The surface this binder covers on leucyl/phenylalanyl-tRNA--protein transferase from Idiomarina loihiensis is made largely of loops and strands. It runs from the hydrophobic N-terminus to a pair of tryptophans, with acidic side chains along the way.

Target sequence: MIVQLDPASISFPPAATALHEPNGLLAVGGDLSPGRLIHAYQQGIFPWFSESDPILWWSPNPRAVFFPDQIHTSRSLAKTNRKPNWQMSINCNFAEVVRACADERADKEGTWITEEMIEAYCKLHQLGYAHSVEIWFDNELAGGLYGISVGRAFCGESMFHYKTDASKIALLRFAQYFKKHGGQLIDCQVGNPHLFSLGAVNLHRERFLMKLNIAQQKKMPDTFWQARELPLPGEL

The starting design, a 75-residue helical minibinder: SNLTFEEVKEVVRRGLREILARYKERLKSGGPAAARVRFRTEAFLAVWNAYVEYGLSEEQFDELIEISSNFVARN

Backbone model:
């Protein structure tokens, strides 16, 4: 039975009670408070809803993930990534990255993220739970991605690009940096052919939740999420 | 509520047909996977909204879910 969330509590029903149809729908309502959002991501649950919807909470089966050392890099992507014009940064433009992701999806799919949701992610960023990756070309923002840290897992929310391949380069470079510093898992929520072409794989939800729990046993190094520019590929 | 449960079922069936009409081109083979997920989500919300609006019992909700699920499976 689907649950309407109690506004006085941040608890969620067990992920195993999520519907099979639509796949992974777990609960309706609640709010986007930092405490509830953090608790949700720690439980393998995420919000996903359109402007006209109530808040919808999901834990799909299967769950799509990247293992950070398994990003597929085509020959053309590798050639593009070697250009010296690219530079990556972490947490330097979080609000701009979130807004850019929202604008790209609005253009392609009509609507998905609300101003309320953008504000919620910005609050999580201020609290040290949400992070952005920026990729620059010739000192101009070319693309990026953002997501939520859960110990040594990163729950990817969305990405955008202004230049061809920029979001793929951001993902590849971030995954390399993340793996190097003990990152274990990049959560993609629901798979699609594009993600699979980049090396994402499906896990049964129980296996995903077990890996998420293991990843939460340790944090990333203290300096990992500090706002900074990262050196070019020789450093990765 | 001023509708019988049989009338609520017809409201839901009409809503499901309207949802399908909006998605028909995107649900064709080769259409984006996101469209299929949105279609199924809107079909659920048609039932959820009826449940909330008409104060339905859990048994009535489960019956509407079955109607929605069968509709989705056919499309």
């Amino acid at each position: 039975m689907i649950v309407q969330l109690d506004p006085a509590s941040i608890s969620f029903p067990p992920a195993a009670t999520a519907l099979h149809e639509p796949n992974g729908l777990l609960a309706v309502g609640g709010d986007l408070s930092p405490g509830r959002l953090i608790h949700a991501y720690q439980q393998g649950i995420f919000p996903w809803f359109s402007e006209s919807d109530p808040i919808l909470w999901w834990s799909p089966n299967p769950r799509a993930v990247f293992f950070p050392d398994q990003i597929h890099t085509s020959r053309s992507l590798a050639k593009t990534n070697r250009k010296p014009n690219w530079q990556m940064s972490i947490n330097c433009n979080f609000a701009e990255v979130v807004r850019a992701c929202a604008d790209e999806r609005a253009d392609k799919e009509g609507t998905w993220i609300t101003e309320e949701m953008i504000e919620a992610y910005c609050k999580l960023h201020q609290l040290g739970y949400a992070h952005s990756v920026e990729i620059w070309f010739d000192n101009e923002l070319a693309g990026g991605l953002y997501g939520i840290s859960v110990g040594r897992a990163f729950c990817g929310e969305s990405m955008f690009h202004y230049k061809t391949d920029a979001s793929k380069i951001a993902l590849l470079r971030f995954a390399q940096y993340f793996k190097k510093h003990g990152g274990q898992l990049i959560d993609c929520q629901v798979g699609n052919p594009h993600l699979f072409s980049l090396g994402a794989v499906n896990l049964h939800r129980e296996r995903f939740l077990m890996k998420l729990n293991i990843a939460q046993q340790k944090k990333m190094p203290d300096t990992f999420w500090q706002a900074r520019e990262l050196p070019l590929p020789g450093e990765l | 509520s001023n509708l019988t449960f049989e009338e609520v079922k017809e409201v839901v069936r009409r809503g499901l047909r309207e949802i399908l009409a909006r998605y028909k081109e995107r649900l064709k083979s080769g259409g984006p996977a996101a469209a299929r997920v949105r279609f199924r989500t809107e079909a659920f919300l048609a039932v959820w909204n009826a449940y909330v609006e008409y104060g339905l019992s859990e048994e009535q909700f489960d019956e509407l879910i079955e109607i929605s699920s069968n509709f989705v499976a056919r499309n």

The binder's second helix supplied most of the starting interface, with help from the third. Each mutant was built on the running best and compared with it. All structures, and every gain, loss or tie described here, were computed rather than measured.

## Mutant 1: Trp48Gln

Trp48Gln sent computed binding sharply down. The binder's Trp48, on helix 2, had rested against target Ile2, Gln4 and Val28, and with glutamine no reliable bound arrangement emerged. A smaller, polar amide probably could not replace a broad ring on this mostly hydrophobic patch.

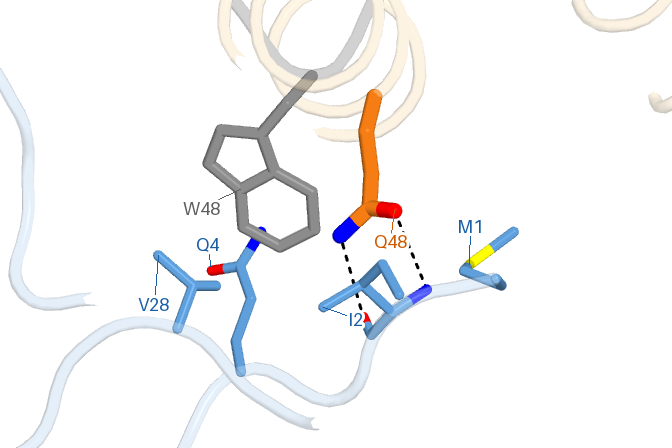
Trp48Gln, with the old side chain in gray, the new one in orange, and target Met1, Ile2, Gln4 and Val28 in blue. Only one of the repeated predictions is pictured each time, with dashes for its possible hydrogen bonds; the text goes by what most predictions agree on, which may be fewer bonds.

## Mutant 2: Arg40Met/Trp48Glu

Arg40Met/Trp48Glu was expected to reduce affinity greatly. The pair removed both the tryptophan ring and the charge behind Arg40's salt bridge to target Glu21, and the binder could not be placed with confidence. Either loss may have contributed.

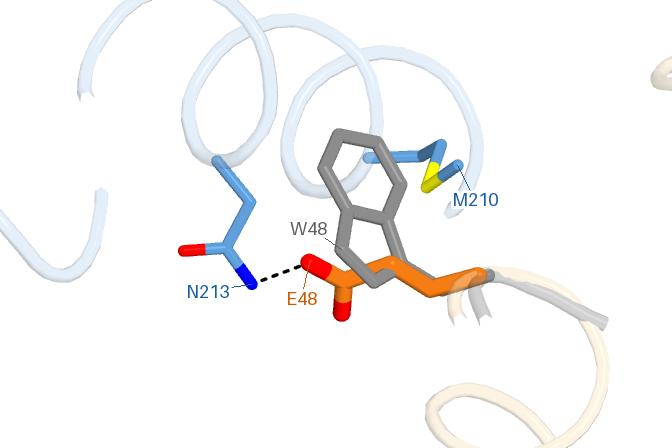
Trp48Glu near target Met210 and Asn213, with the old binder laid onto the new pose.

## Mutant 3: Thr41Phe

With Thr41Phe, computed binding fell steeply. The small threonine on helix 2 had sat against target Trp58, whereas the mutant had no dependable pose. A phenyl ring may simply have been too large to let the helix settle.

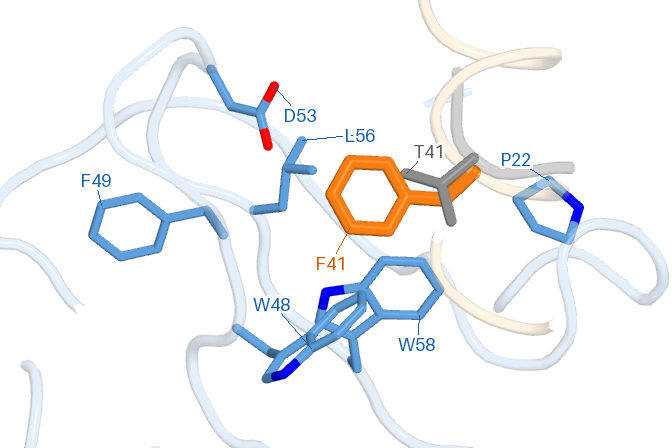
Thr41Phe among target Pro22, Trp48, Phe49, Asp53, Leu56 and Trp58.

## Mutant 4: Arg38Asn

Arg38Asn also brought a large drop in computed binding. The binder's Arg38 had formed a salt bridge with target Asp53, and without it the docking became uncertain. Short, neutral asparagine presumably lacked both the reach and the charge for that job.

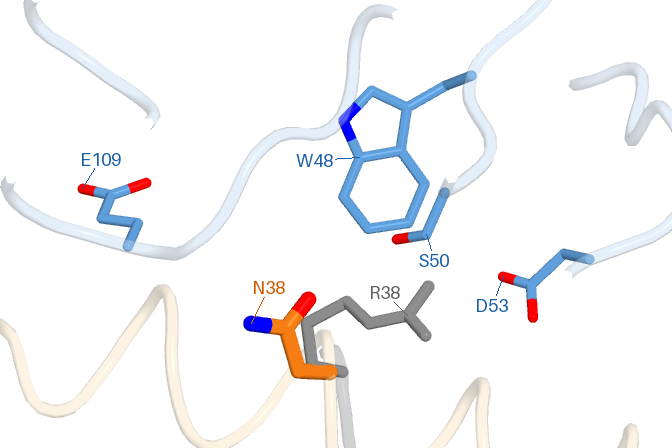
Arg38Asn with target Trp48, Ser50, Asp53 and Glu109.

## Mutant 5: Arg40Ile

Computed binding went down with Arg40Ile. Isoleucine still touched target Glu21 and added Pro22, but the salt bridge was gone, and the new packing apparently did not compensate. Elsewhere, binder Ala34 gained target Glu109, while binder Phe44 and Leu45 lost target Pro22 and Leu56, respectively.

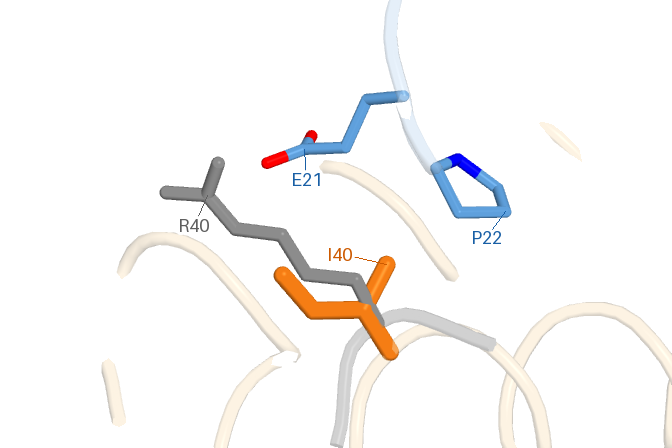
Arg40Ile beside target Glu21 and Pro22.

## Mutant 6: Val37Arg

Val37Arg was expected to enhance affinity and became the running best. Valine had touched the target's own Trp48; arginine kept that contact and extended to target Val190, while binder Thr41 also met target Trp48. The benefit plausibly came from the longer side chain's reach, since no salt bridge appeared.

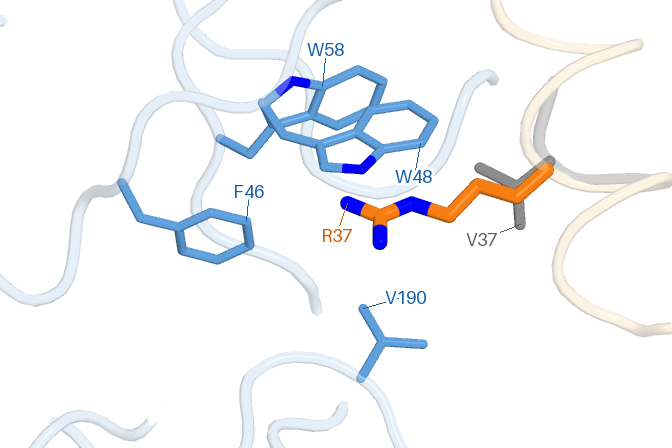
Val37Arg with target Phe46, Trp48, Trp58 and Val190.

## Mutant 7: Phe61Tyr

Phe61Tyr raised computed binding and was carried forward alongside Arg37. On helix 3, phenylalanine had contacted target Met1 and Ile2, whereas tyrosine kept only Met1. Binder Thr41 and Phe44 also lost contact with target Trp48 and Val28, respectively. These changes did not explain the gain.

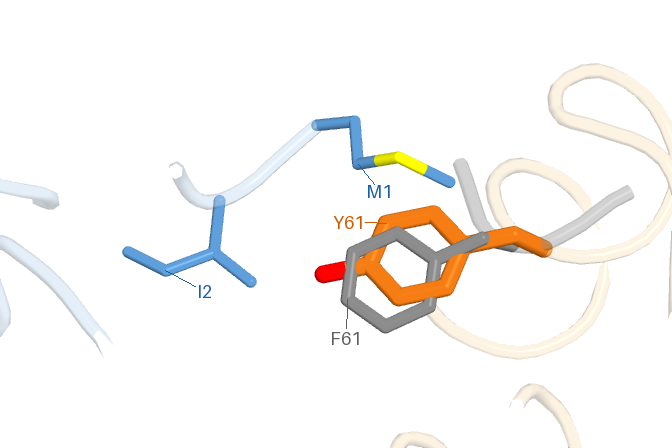
Phe61Tyr next to target Met1 and Ile2.

## Mutant 8: Tyr61Trp

Tyr61Trp was predicted to reduce affinity, so tyrosine stayed. The larger ring touched target Ile2 as well as Met1, but binder Glu58 lost its own contact with Met1. The extra bulk may have disturbed the fit around the target's N-terminus.

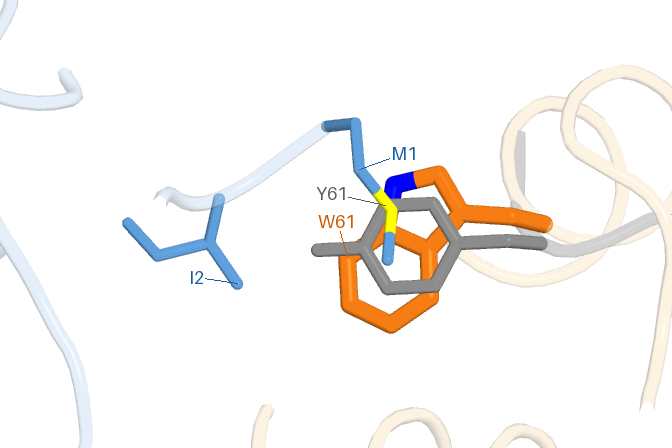
Tyr61Trp next to target Met1 and Ile2.

## Mutant 9: Gly15Glu

Gly15Glu left computed binding essentially unchanged and was not kept. Neither residue at this helix 1 position made lasting contact with the target, which probably explains why an added charge mattered so little.

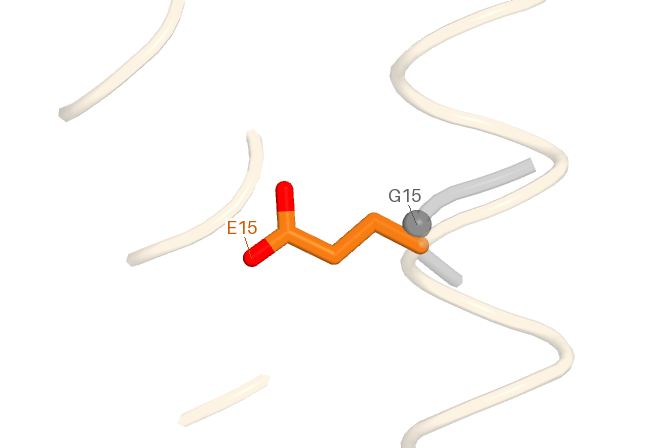
Gly15Glu, with no target residue close enough to draw.

## Mutant 10: Arg38Asn/Tyr51Trp

For Arg38Asn/Tyr51Trp, computed binding went far down. Binder Arg38 had leaned on target Trp48 and paired with Asp53, while asparagine only grazed target Trp48 and Glu109. Binder position 51 touched target Met1 with either ring, and binder Arg37 ended up near the like-charged target Arg105. Because Arg38Asn had been so damaging alone, it was the likely main cause.

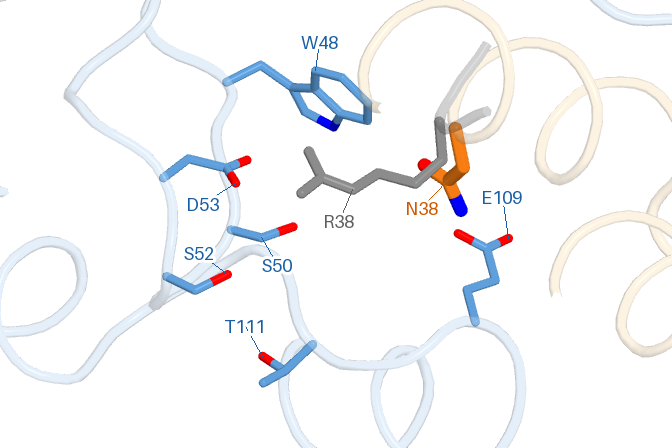
Arg38Asn with target Trp48, Ser50, Ser52, Asp53, Glu109 and Thr111.

## Mutant 11: Arg37Trp/Arg38Trp

Arg37Trp/Arg38Trp was expected to reduce affinity severely. Trp37 lay against target Trp48, Trp58 and Val190, but Trp38 merely brushed target Ser50 and Thr111, giving up the Asp53 salt bridge. New hydrogen bonds joined binder Arg26 to target Gly110 and Thr111, and the backbone of binder Gly30 to that of target Lys108.

At the other end, binder Trp48 lost target Gln4 and Val28, and binder Glu58 lost target Met1. Together, the two bulky rings may have shifted the binder away from the N-terminal patch.

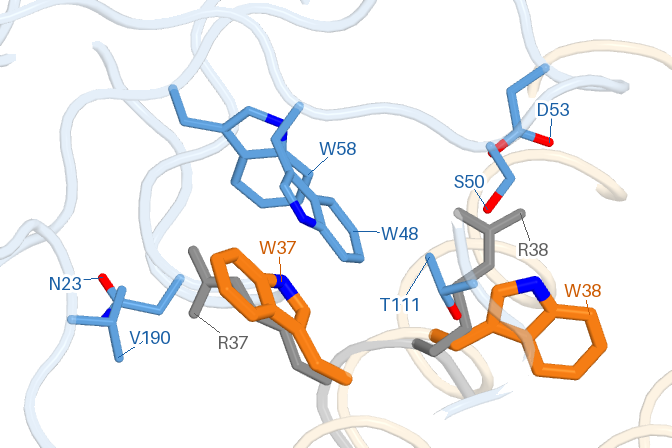
Arg37Trp/Arg38Trp amid target residues including Trp48, Ser50, Asp53, Trp58, Thr111 and Val190.

## Mutant 12: Arg37Phe/Ile65Ala

Arg37Phe/Ile65Ala lowered computed binding. In the running best, Arg37 lay against target Trp48 and Trp58 and hydrogen-bonded to the backbone of target Asn23; phenylalanine kept only the tryptophan contacts. Binder position 65, on helix 3, had no persistent target contact before or after. The loss could not be assigned to either mutation alone.

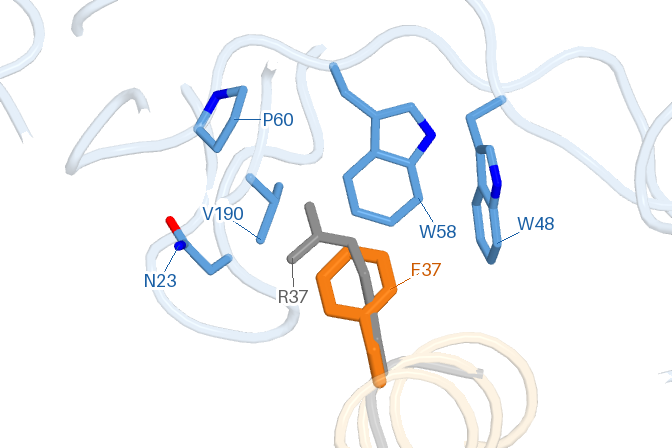
Arg37Phe with target Asn23, Trp48, Trp58, Pro60 and Val190.

## Mutant 13: Arg37Leu

Computed binding held level with Arg37Leu, and arginine remained in the running best. Leucine gave up the hydrogen bond to target Asn23 but still met both tryptophans, while binder Val72 picked up target Glu21. This suggested that neither the charge nor the hydrogen bond was essential at position 37.

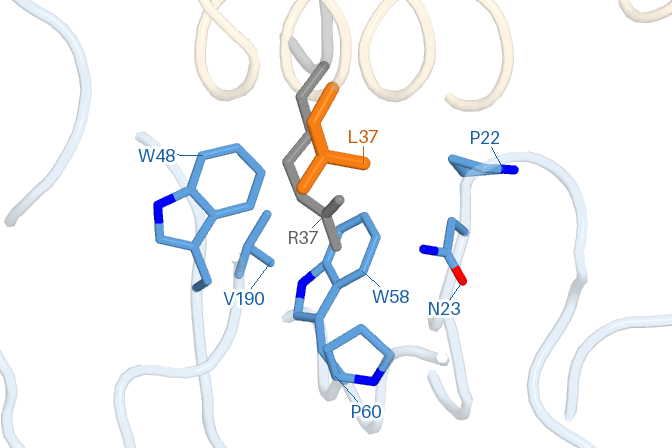
Arg37Leu with target Pro22, Asn23, Trp48, Trp58, Pro60 and Val190.

## Mutant 14: Ala34Phe/Ser68Lys

A steep fall in computed binding followed Ala34Phe/Ser68Lys. Binder Ala34 had lightly touched target Glu109, while binder Ser68 had no stable partner on the target. The mutant yielded no trustworthy complex. Crowding by the new ring was one possibility, but neither mutation was tested alone.

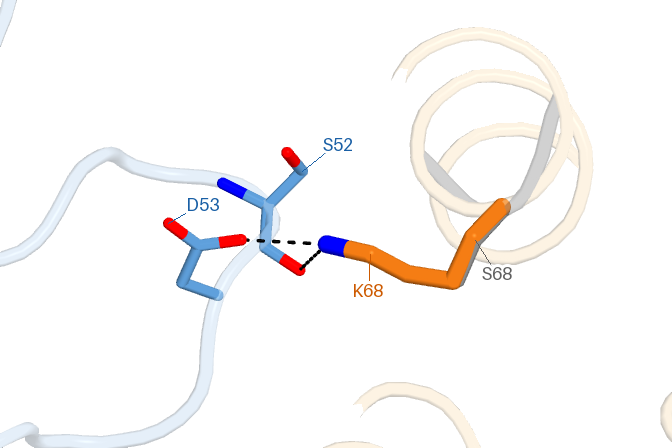
Ser68Lys near target Ser52 and Asp53, with the old binder laid onto the new pose.

## Mutant 15: Tyr51Phe

Tyr51Phe was predicted to be neutral for affinity and was not retained. Both rings contacted target Met1 from helix 2, and binder Thr41 regained target Trp48. The tyrosine hydroxyl therefore seemed dispensable here.

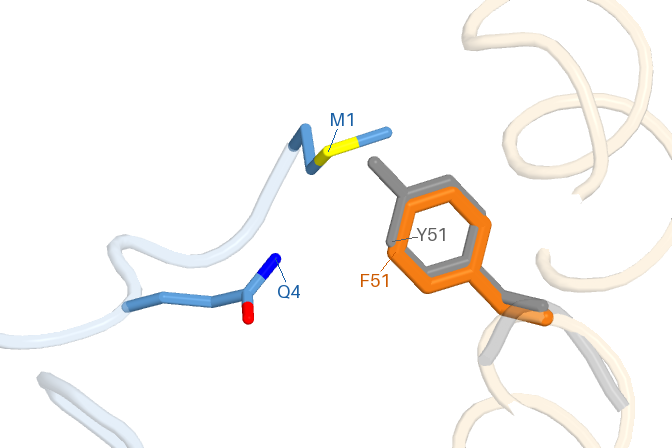
Tyr51Phe beside target Met1 and Gln4.

## Mutant 16: Gly30Val/Arg37His

With Gly30Val/Arg37His, computed binding went up, and both mutations entered the running best. In a binder loop, Val30 reached target Lys108 and Glu109, where glycine had made no lasting contact. His37 stayed against target Trp48 and Trp58 without the Asn23 hydrogen bond, and binder Arg40 gained target Pro22. The added loop packing offered a plausible explanation, though the credit belonged to the pair.

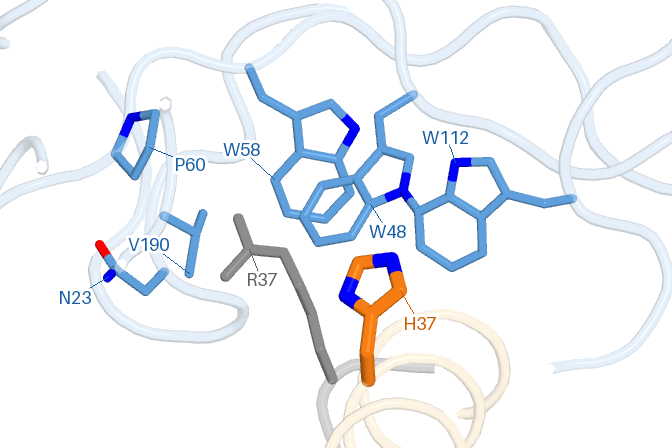
Arg37His with target Asn23, Trp48, Trp58, Pro60, Trp112 and Val190.

## Mutant 17: Ser29Arg/Ile65Ala

Ser29Arg/Ile65Ala made no appreciable difference to computed binding and was left behind. Binder Ser29 had skimmed target Lys108, and neither new residue engaged the target steadily. Binder Arg38 and Phe44 gained target Thr111 and Val28, respectively, while binder Leu45 lost target Leu56. The tolerance of Ala65 here hinted that Phe37 had been the costlier half of mutant 12.

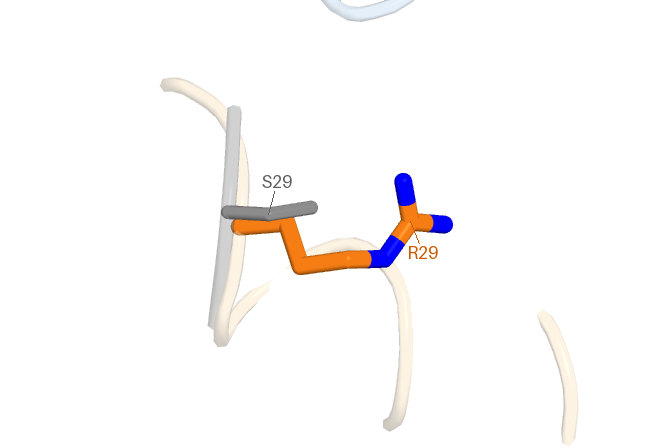
Ser29Arg, with no target residue near enough to show.

## Mutant 18: Thr41Ser

Thr41Ser was expected to reduce affinity sharply. Threonine had made glancing contacts with target Pro22, Asp53, Leu56 and Trp58, of which serine kept only the last. Binder Leu45 and Glu58 lost target Leu56 and Met1, although binder Arg38 and Phe44 gained target Thr111 and Val28. Threonine's methyl group may have filled a small space that helped seat the whole helix.

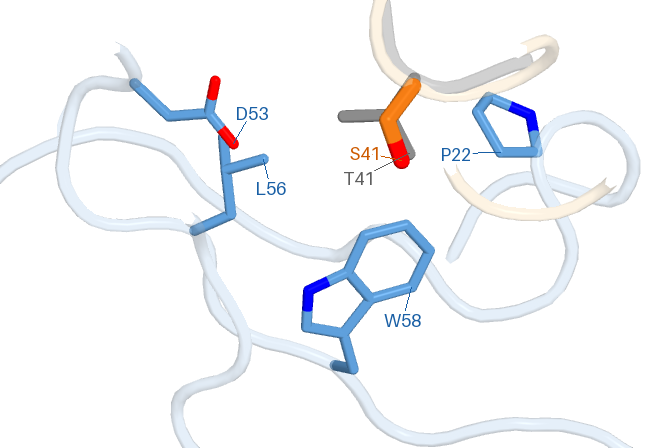
Thr41Ser among target Pro22, Asp53, Leu56 and Trp58.

## What this target wants from a binder

The best design overall was mutant 16, which differed from the start by Gly30Val/Val37His/Phe61Tyr and had far better computed binding, with a confidently predicted interface.

Final sequence: SNLTFEEVKEVVRRGLREILARYKERLKSVGPAAARHRFRTEAFLAVWNAYVEYGLSEEQYDELIEISSNFVARN

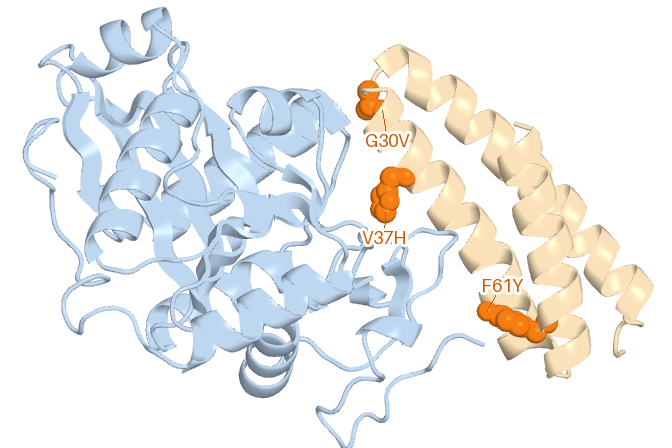
The whole final complex, with the target in pale blue, the binder in pale orange and the side chains that differ from the start as orange spheres.

The predictions favored an interface carried by helix 2. Binder Trp48 covered target Ile2, Gln4 and Val28, with further hydrophobic packing from binder Phe44 and Leu45, which were never varied. Arginines at binder positions 38 and 40 paired with target Asp53 and Glu21. Position 41 called for threonine, with both a smaller and a much larger side chain faring far worse.

Binder position 37 was more permissive, favoring a side chain that reached farther than valine across target Trp48 and Trp58: arginine, leucine, or histidine when accompanied by Val30 against target Lys108 and Glu109. Around target Met1, the predictions preferred tyrosine at binder position 61 and accepted tyrosine or phenylalanine at 51.

They argued against polar replacements for binder Trp48, giving up either salt bridge, and resizing Thr41. Large aromatic rings at binder positions 34 and 37 also appeared only in poorer designs, though always alongside a second mutation.